# Editing a nanobody against a bacterial HTH hxlR-type protein

The target was a bacterial HTH hxlR-type domain-containing protein.

Target sequence: MENVNEEILLKCPIEKTMSVIGGKWTFLILRDLFYGPKRFAELERRLSGISPRTLSLRLKELEQENIIKRTIYSTMPPHVEYSLTKKGETLRPIFDAMKDWGNEWKILDE

Starting nanobody, numbered sequentially along the chain rather than by an antibody scheme: QVQLQESGGGLVQAGGSLRLSCAASGSIYDIVVMGWYRQAPGKQREFVAISDDTQTIYAGSVKGRFTISRDNAKNTVYLQMNSLEPEDTAVYYCNVLQGDDHYWGQGTQVTVSA

In silico complex, binder last:
């Protein structure tokens, strides 16, 4: 039988990855964080069309997966930045490959 | 548009305790940080305590005496102030951070008599 353990074979590694980082807004958040830590307003500004509620939800999901972290700075008043964790940084080769493919096969805007 | 309602200030003798509370209402999608600040007469507003669900940070002058806590279901932050000293006399302000915007309460007076 080709499937030694069907439960193991049904858990595709690519599907596992997509369950964590899948979605248009999630990819774009991560893309921007590869350029360094960002405040909420910076992400909101760069992600045209995202609502604050949606951005907050996506950031919480990424935090829960330990892909990003939230750092509180004791300024007066305090501010918060979002940045990639060590785990999040390991996604960089995937994003680099996506950029390379997009540049090679770019679709002209009509 | 977040509104803050503070309560719990007042006059107390040195060594006493007070508990401040601050409830947030309005257009709430994600309160990231809640905290307490204070301003004594003739001084700048200073940090007292902040909380973000996973950690709390205290000013050195209040550590061990004050405890911040949150009730996220009620969008409310508390400051339990024990072993109060006259130097703690100030107007105490609630602050919340939602997204990248800060909201401040109007302040509540705490007066600690010798």
């Amino acid at each position: 039988m080709e499937n030694v353990n069907e439960e193991i074979l049904l858990k595709c590694p690519i599907e596992k990855t997509m369950s964590v980082i899948g979605g248009k807004w999630t990819f774009l958040i991560l893309r921007d964080l590869f350029y360094g830590p960002k405040r909420f307003a910076e992400l909101e500004r760069r992600l045209s069309g995202i609502s604050p509620r949606t951005l907050s939800l996506r950031l919480k999901e990424l935090e829960q997966e330990n892909i990003i972290k939230r750092t509180i700075y004791s300024t007066m008043p305090p501010h918060v930045e979002y940045s990639l964790t060590k785990k999040g940084e390991t996604l960089r080769p995937i994003f680099d490959a996506m950029k390379d493919w997009g540049n090679e096969w770019k679709i002209l805007d009509e | 548009q977040v509104q803050l309602q503070e309560s719990g200030g007042g006059l107390v003798q040195a060594g006493g305790s007070l508990r401040l509370s601050c409830a947030a209402s309005g257009s709430i999608y994600d309160i990231v940080v809640m905290g307490w600040y204070r301003q004594a007469p003739g001084k700048q507003r200073e940090f007292v305590a902040i909380s973000d669900d996973t950690q709390t940070i205290y000013a050195g002058s209040v550590k061990g005496r004050f405890t911040i806590s949150r009730d996220n279901a009620k969008n409310t932050v508390y400051l339990q102030m024990n072993s109060l000293e006259p130097e703690d006399t100030a107007v105490y302000y609630c602050n919340v951070l939602q997204g990248d915007d800060h909201y401040w309460g109007q302040g509540t007076q705490v007066t600690v008599s010798a």

Every structure here was computed, and every verdict on binding came from a prediction rather than a measurement.

Mutant 1. With Y29F, predicted affinity stayed about level with the parent, the best design so far and the basis for each mutant. In the binder's CDR1, Y29 had rested against the target's helical residues P52 and R53. Phenylalanine kept those contacts and also reached S56, suggesting that the tyrosine hydroxyl contributed little. The edit was not kept.

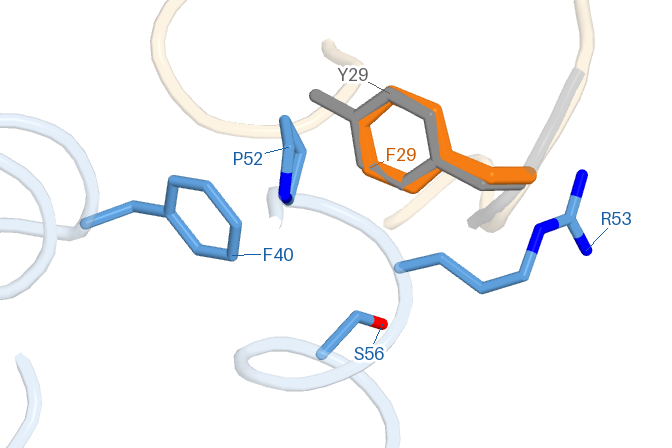
Y29F beside target F40, P52, R53 and S56, with the old side chain gray, the new one orange and target residues blue. Only one of the repeated predictions is pictured each time, with dashes for its possible hydrogen bonds; the text follows the consensus of the predictions, so the two can differ.

Mutant 2. The binding prediction for V32D was essentially no change, so the parent stayed. This CDR1 valine had lain against the target's strand residues R70 and V80. Aspartate instead formed a salt bridge with R70 and a hydrogen bond to Y82, while binder D52 also paired with R70. The polar gains may only have offset the lost packing and the cost of drawing a charge out of water.

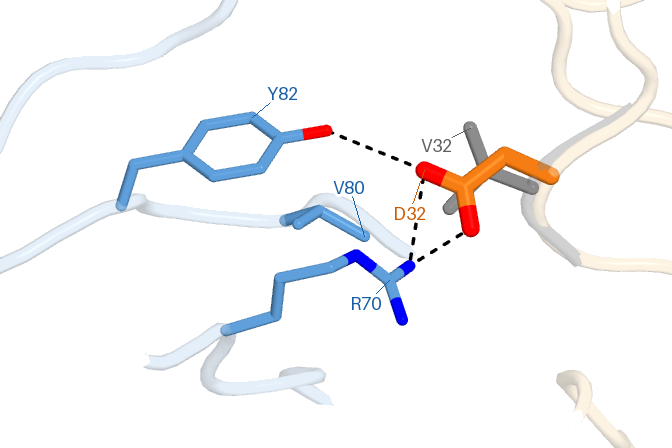
V32D with target R70, V80 and Y82.

Mutant 3. Modelled binding strength for D52E seemed level with the parent, and the edit was dropped. The longer CDR2 side chain kept its contact with target I72 and formed a salt bridge with target R70, as did binder D53. Exposed salt bridges compete with water, which may explain why they brought no clear benefit.

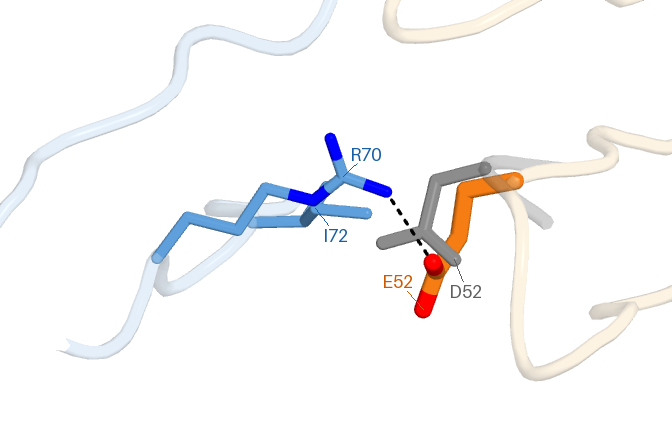
D52E with target R70 and I72.

Mutant 4. The Q55A mutant kept roughly the parent's predicted strength and did not replace it. The CDR2 glutamine had only grazed target I72, and alanine made no lasting contact, so there was apparently little to lose.

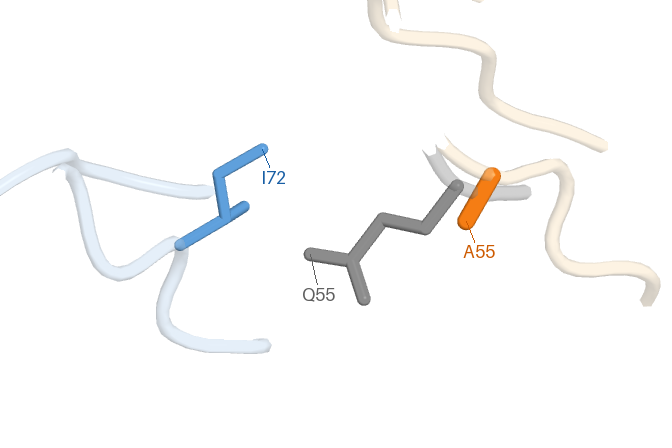
Q55A near target I72.

Mutant 5. With Y29L/D53F, expected affinity decreased, and the pair was discarded. Leucine still met target P52 and R53, and F53 in CDR2 lay against target R70, where aspartate had made no stable contact. However, binder D30 lost its packing and salt bridge with target K60. That loss may have mattered, but it could not be assigned to either edit.

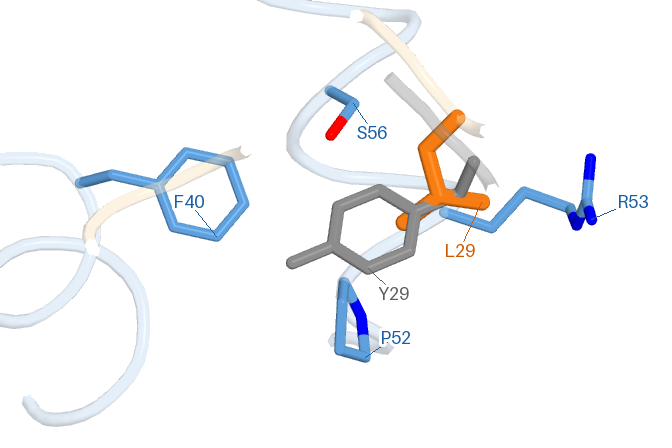
Y29L with target F40, P52, R53 and S56.

Mutant 6. The computed verdict on L97Y/H102R was a large loss, leaving the parent in place. In CDR3, L97 had touched target V80, while H102 had covered target P77 and P78 and hydrogen-bonded to the P78 backbone. The mutant could not be placed reliably on the target, so its contacts were unknown. Crowding by the larger side chains was one possible cause.

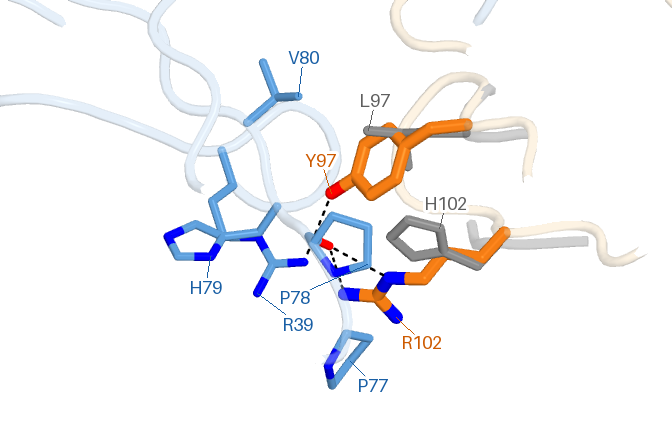
H102R and L97Y with target R39, P77, P78, H79 and V80.

Mutant 7. Predicted binding for Q55W/G99K seemed far weaker than for the parent, and neither edit was kept. Q55 had only brushed target I72, and G99 in CDR3 had only brushed target F40. Again the binding arrangement was too uncertain to interpret. Added bulk, lost glycine flexibility or a new positive charge near the target's basic residues could each have contributed.

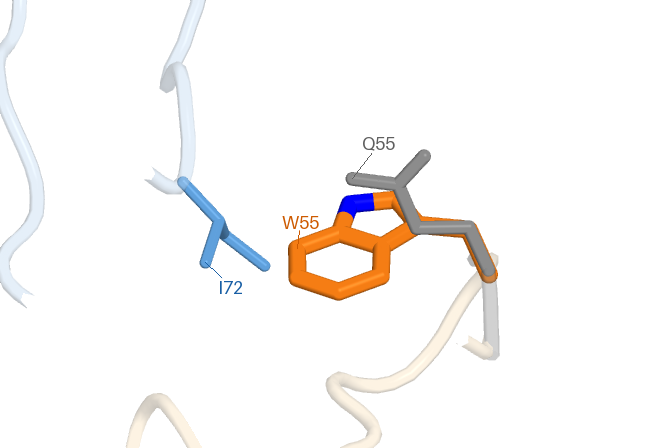
Q55W near target I72, with the mutant overlaid on the parent's pose.

Mutant 8. The D53E/L97I mutant held about the parent's modelled strength and was set aside. Neither acid at binder position 53 engaged the target consistently. At 97, isoleucine traded leucine's contact with target V80 for one with P78, apparently a fair exchange between nonpolar partners.

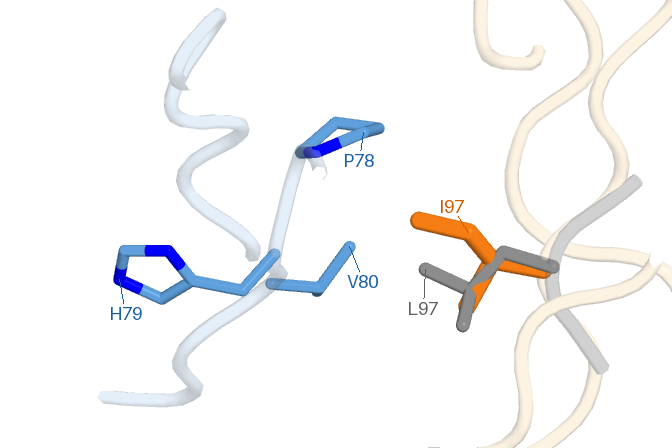
L97I with target P78, H79 and V80.

Mutant 9. With Q55I/L97I, predicted affinity fell, so the parent remained. I97 again shifted from target V80 to P78, and I55 gave up the faint contact with target I72. L97I had been tolerated alongside D53E, which cast suspicion on Q55I or the combination. The contacts did not explain the drop, since alanine had lost the same contact harmlessly.

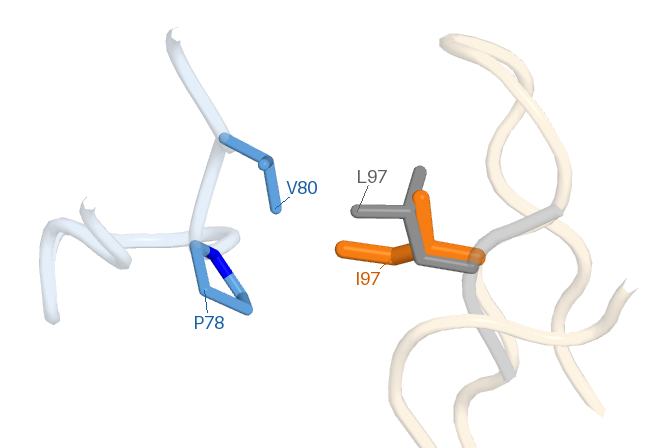
L97I with target P78 and V80.

Mutant 10. The binding prediction for Y29F/D100F was a gain, and this mutant became the parent. F29 again added target S56 to its contacts with P52 and R53. In CDR3, D100 had touched target R39 and A41 and formed a salt bridge with R39; phenylalanine instead lay against F40, A41 and E44. Elsewhere, binder V33 moved from target I72 to P78, binder Y37 reached target T75, and binder D52 met target R70, while binder D30 lost its packing against target K60. Y29F alone had been neutral, so the gain seemed to involve D100F or the two together.

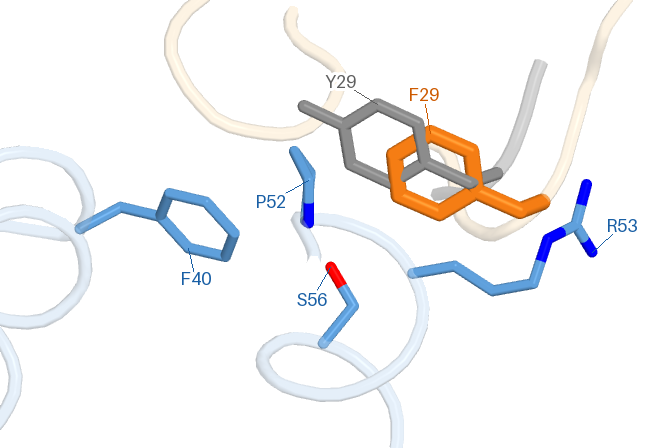
Y29F with target F40, P52, R53 and S56.

Mutant 11. Computed binding strength for V33L/H102N seemed higher than for the parent, and both edits were carried forward. In CDR1, V33 had touched target P78, whereas leucine spanned I72, P78 and V80. N102 preserved histidine's contacts with target P77 and P78, including the backbone hydrogen bond. Binder V32 gained target V80, while binder I50 left target I72 and S74. Better filling of this nonpolar patch was a plausible explanation, though neither edit was tested alone.

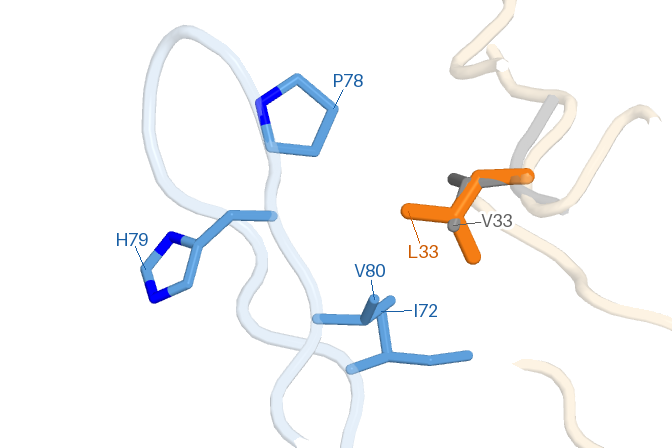
V33L with target I72, P78, H79 and V80.

Mutant 12. The L33F mutant lost a great deal of predicted strength against the parent and was rejected. The ring kept leucine's partners and added target H79, and new hydrogen bonds appeared from the binder's V32 backbone to target R70 and from binder Y37 to the target's S74 backbone. But binder D52 lost its packing and salt bridge with R70. The rigid ring may have forced its neighbours into a poorer fit despite the added contacts.

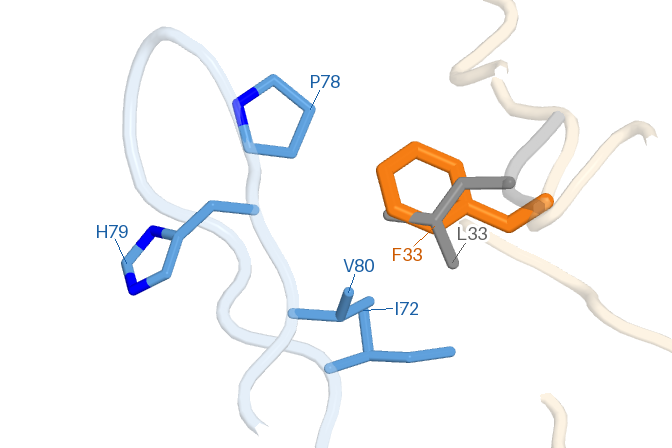
L33F with target I72, P78, H79 and V80.

Mutant 13. With L33Y/F100N, expected affinity dropped sharply, and the parent stayed. Tyrosine still touched target I72, P78 and V80, while N100 kept target F40 and A41 but lost E44. Binder Y37 and I50 lost their contacts with target T75 and P78, respectively. The result fitted the idea that position 33 was unsuited to a ring, although F100N may have shared the cost.

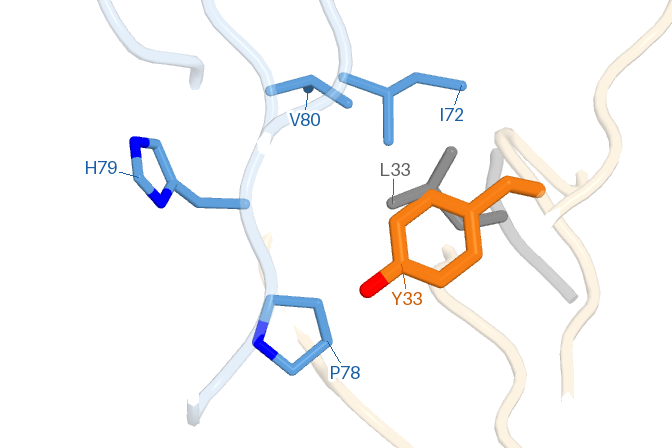
L33Y with target I72, P78, H79 and V80.

Mutant 14. The modelled verdict on F29L/I50M was a loss, so it was not adopted. F29 had covered target P52, R53 and S56, but leucine only skimmed R53. In CDR2, methionine added target I72 to isoleucine's contact with P78. The weakened hold on the target's helix may have outweighed that addition.

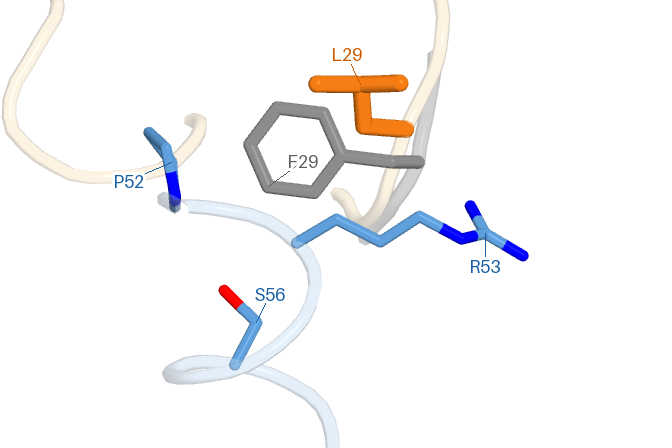
F29L with target P52, R53 and S56.

Mutant 15. Predicted binding for L33I seemed level with the parent, and leucine was retained. Isoleucine reached the same target residues, I72, P78 and V80. Binder I50 shifted from target P78 to I72 and S74, and binder V32 lost target V80. The patch apparently accepted either branching pattern in an aliphatic side chain of this size.

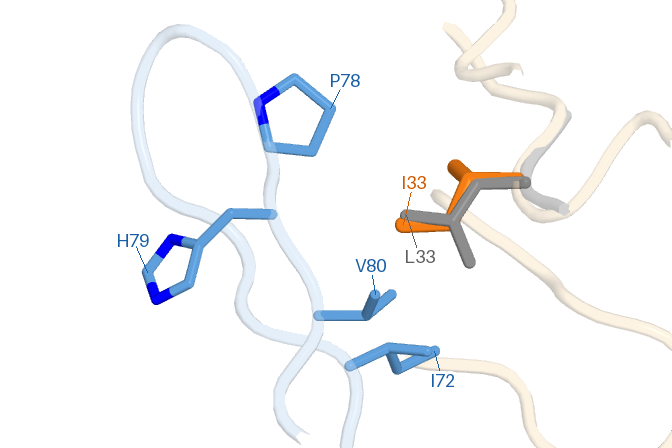
L33I with target I72, P78, H79 and V80.

Mutant 16. The F100D mutant gained predicted strength over the parent and replaced it. Restoring aspartate gave up the ring's contacts with target F40 and E44, but recovered the salt bridge with R39 and added a hydrogen bond to the A41 backbone. Binder L33 lost target P78. The carboxylate seemed well matched to the arginine and the nearby backbone. Since D100F had been part of an earlier gain, the preference here may have depended on the surrounding edits.

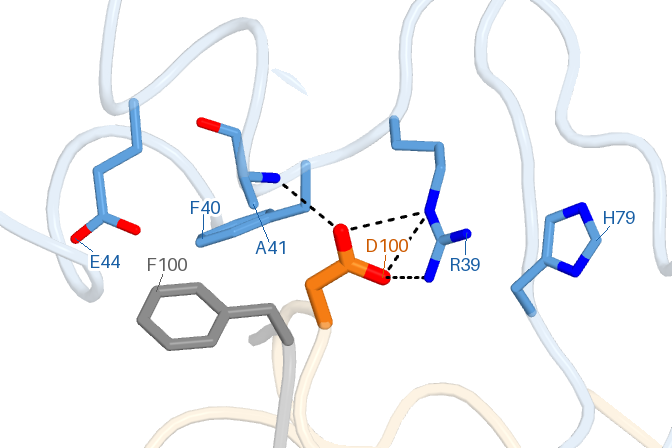
F100D with target R39, F40, A41, E44 and H79.

Mutant 17. With F29L/D100W, computed affinity decreased steeply, and the pair was discarded. Leucine touched target P52 and R53, where phenylalanine had touched P52 and S56. Tryptophan lay against target F40 and A41 and hydrogen-bonded to E44, but gave up the R39 salt bridge and the A41 backbone bond. Those losses were a likely factor, although leucine at 29 had also featured in earlier declines.

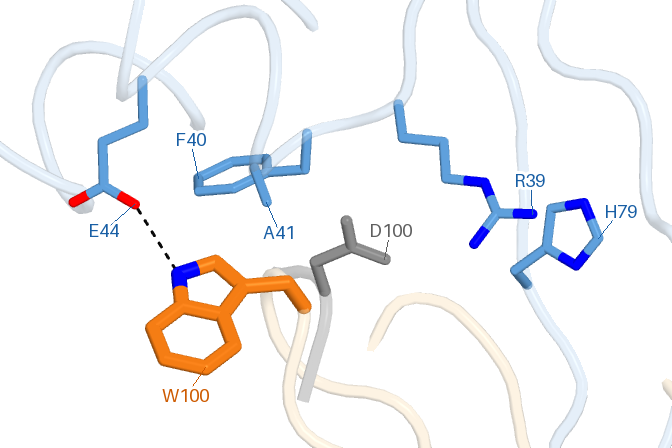
D100W with target R39, F40, A41, E44 and H79.

Mutant 18. The binding prediction for D52V/N102M was a large loss, and the parent stood. V52 kept target I72 but lost R70 and its salt bridge. M102 still covered target P77 and P78 but could not supply the hydrogen bond to the P78 backbone. Binder D30 switched its salt bridge from target K60 to R70, binder L33 moved from target I72 to P78, and binder R45 left target M76. Nonpolar packing apparently could not replace the polar anchors, though their separate worth was unresolved.

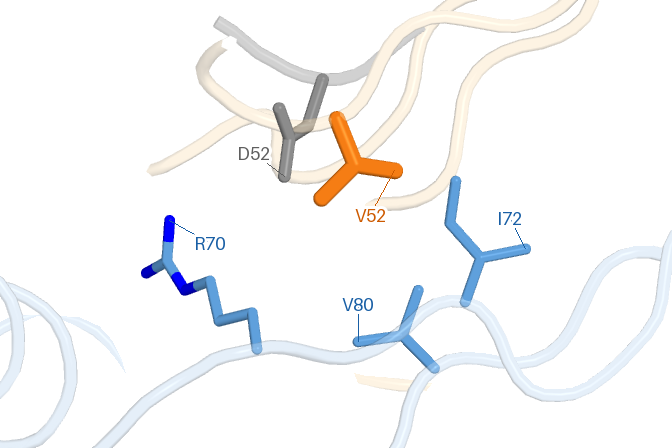
D52V with target R70, I72 and V80.

Mutant 19. Modelled binding strength for L33N/G99V seemed lower than for the parent, and neither edit was kept. Asparagine only grazed target I72 and V80, against which leucine had sat firmly. V99 made fuller contact with target F40 than glycine had, while binder F29 lost target S56. A polar amide was probably a poor match for the nonpolar patch, but valine may also have strained CDR3.

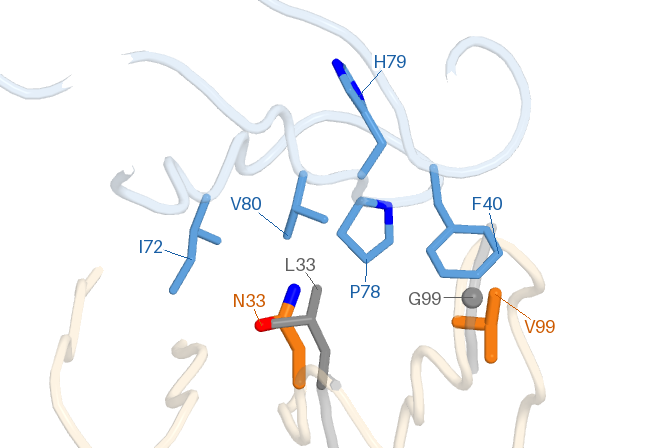
L33N and G99V with target F40, I72, P78, H79 and V80.

The best design overall was mutant 16, which differed from the start by Y29F/V33L/H102N. It was predicted to bind far better than the starting nanobody, with a confidently modelled interface.

Final sequence: QVQLQESGGGLVQAGGSLRLSCAASGSIFDIVLMGWYRQAPGKQREFVAISDDTQTIYAGSVKGRFTISRDNAKNTVYLQMNSLEPEDTAVYYCNVLQGDDNYWGQGTQVTVSA

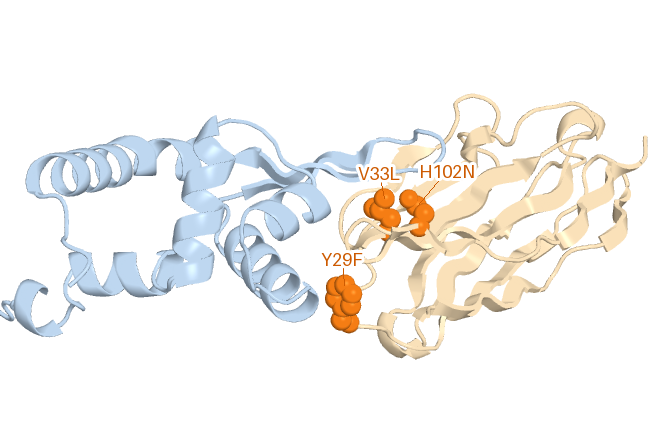
The final complex, with the target pale blue, the binder pale orange and side chains that differ from the start shown as orange spheres.

The predictions favored a binder that covered the target's nonpolar strand and loop surface. Leucine or isoleucine at binder position 33 suited target I72 and V80, supported by binder V32 and L97. The binder's framework residues Y37, R45, F47 and W104 lay along the target loop from S74 to P78, though they were never varied. An aromatic residue at binder position 29 suited the helix around target P52 and S56.

Around that surface, the predictions favored acidic binder residues facing the target's basic ones: D30 with K60, D52 with R70 and D100 with R39. At binder position 102, they favored a compact hydrogen-bond donor such as asparagine for the target's P78 backbone. Additional salt bridges to R70 brought no clear gain.

The clearest thing to avoid was a ring at binder position 33. With less certainty, because the edits came in pairs, the predictions also disfavored asparagine at 33, leucine at 29, tryptophan at 100, added bulk at 55, 97 or 99, and the loss of the polar anchors at 52 and 102.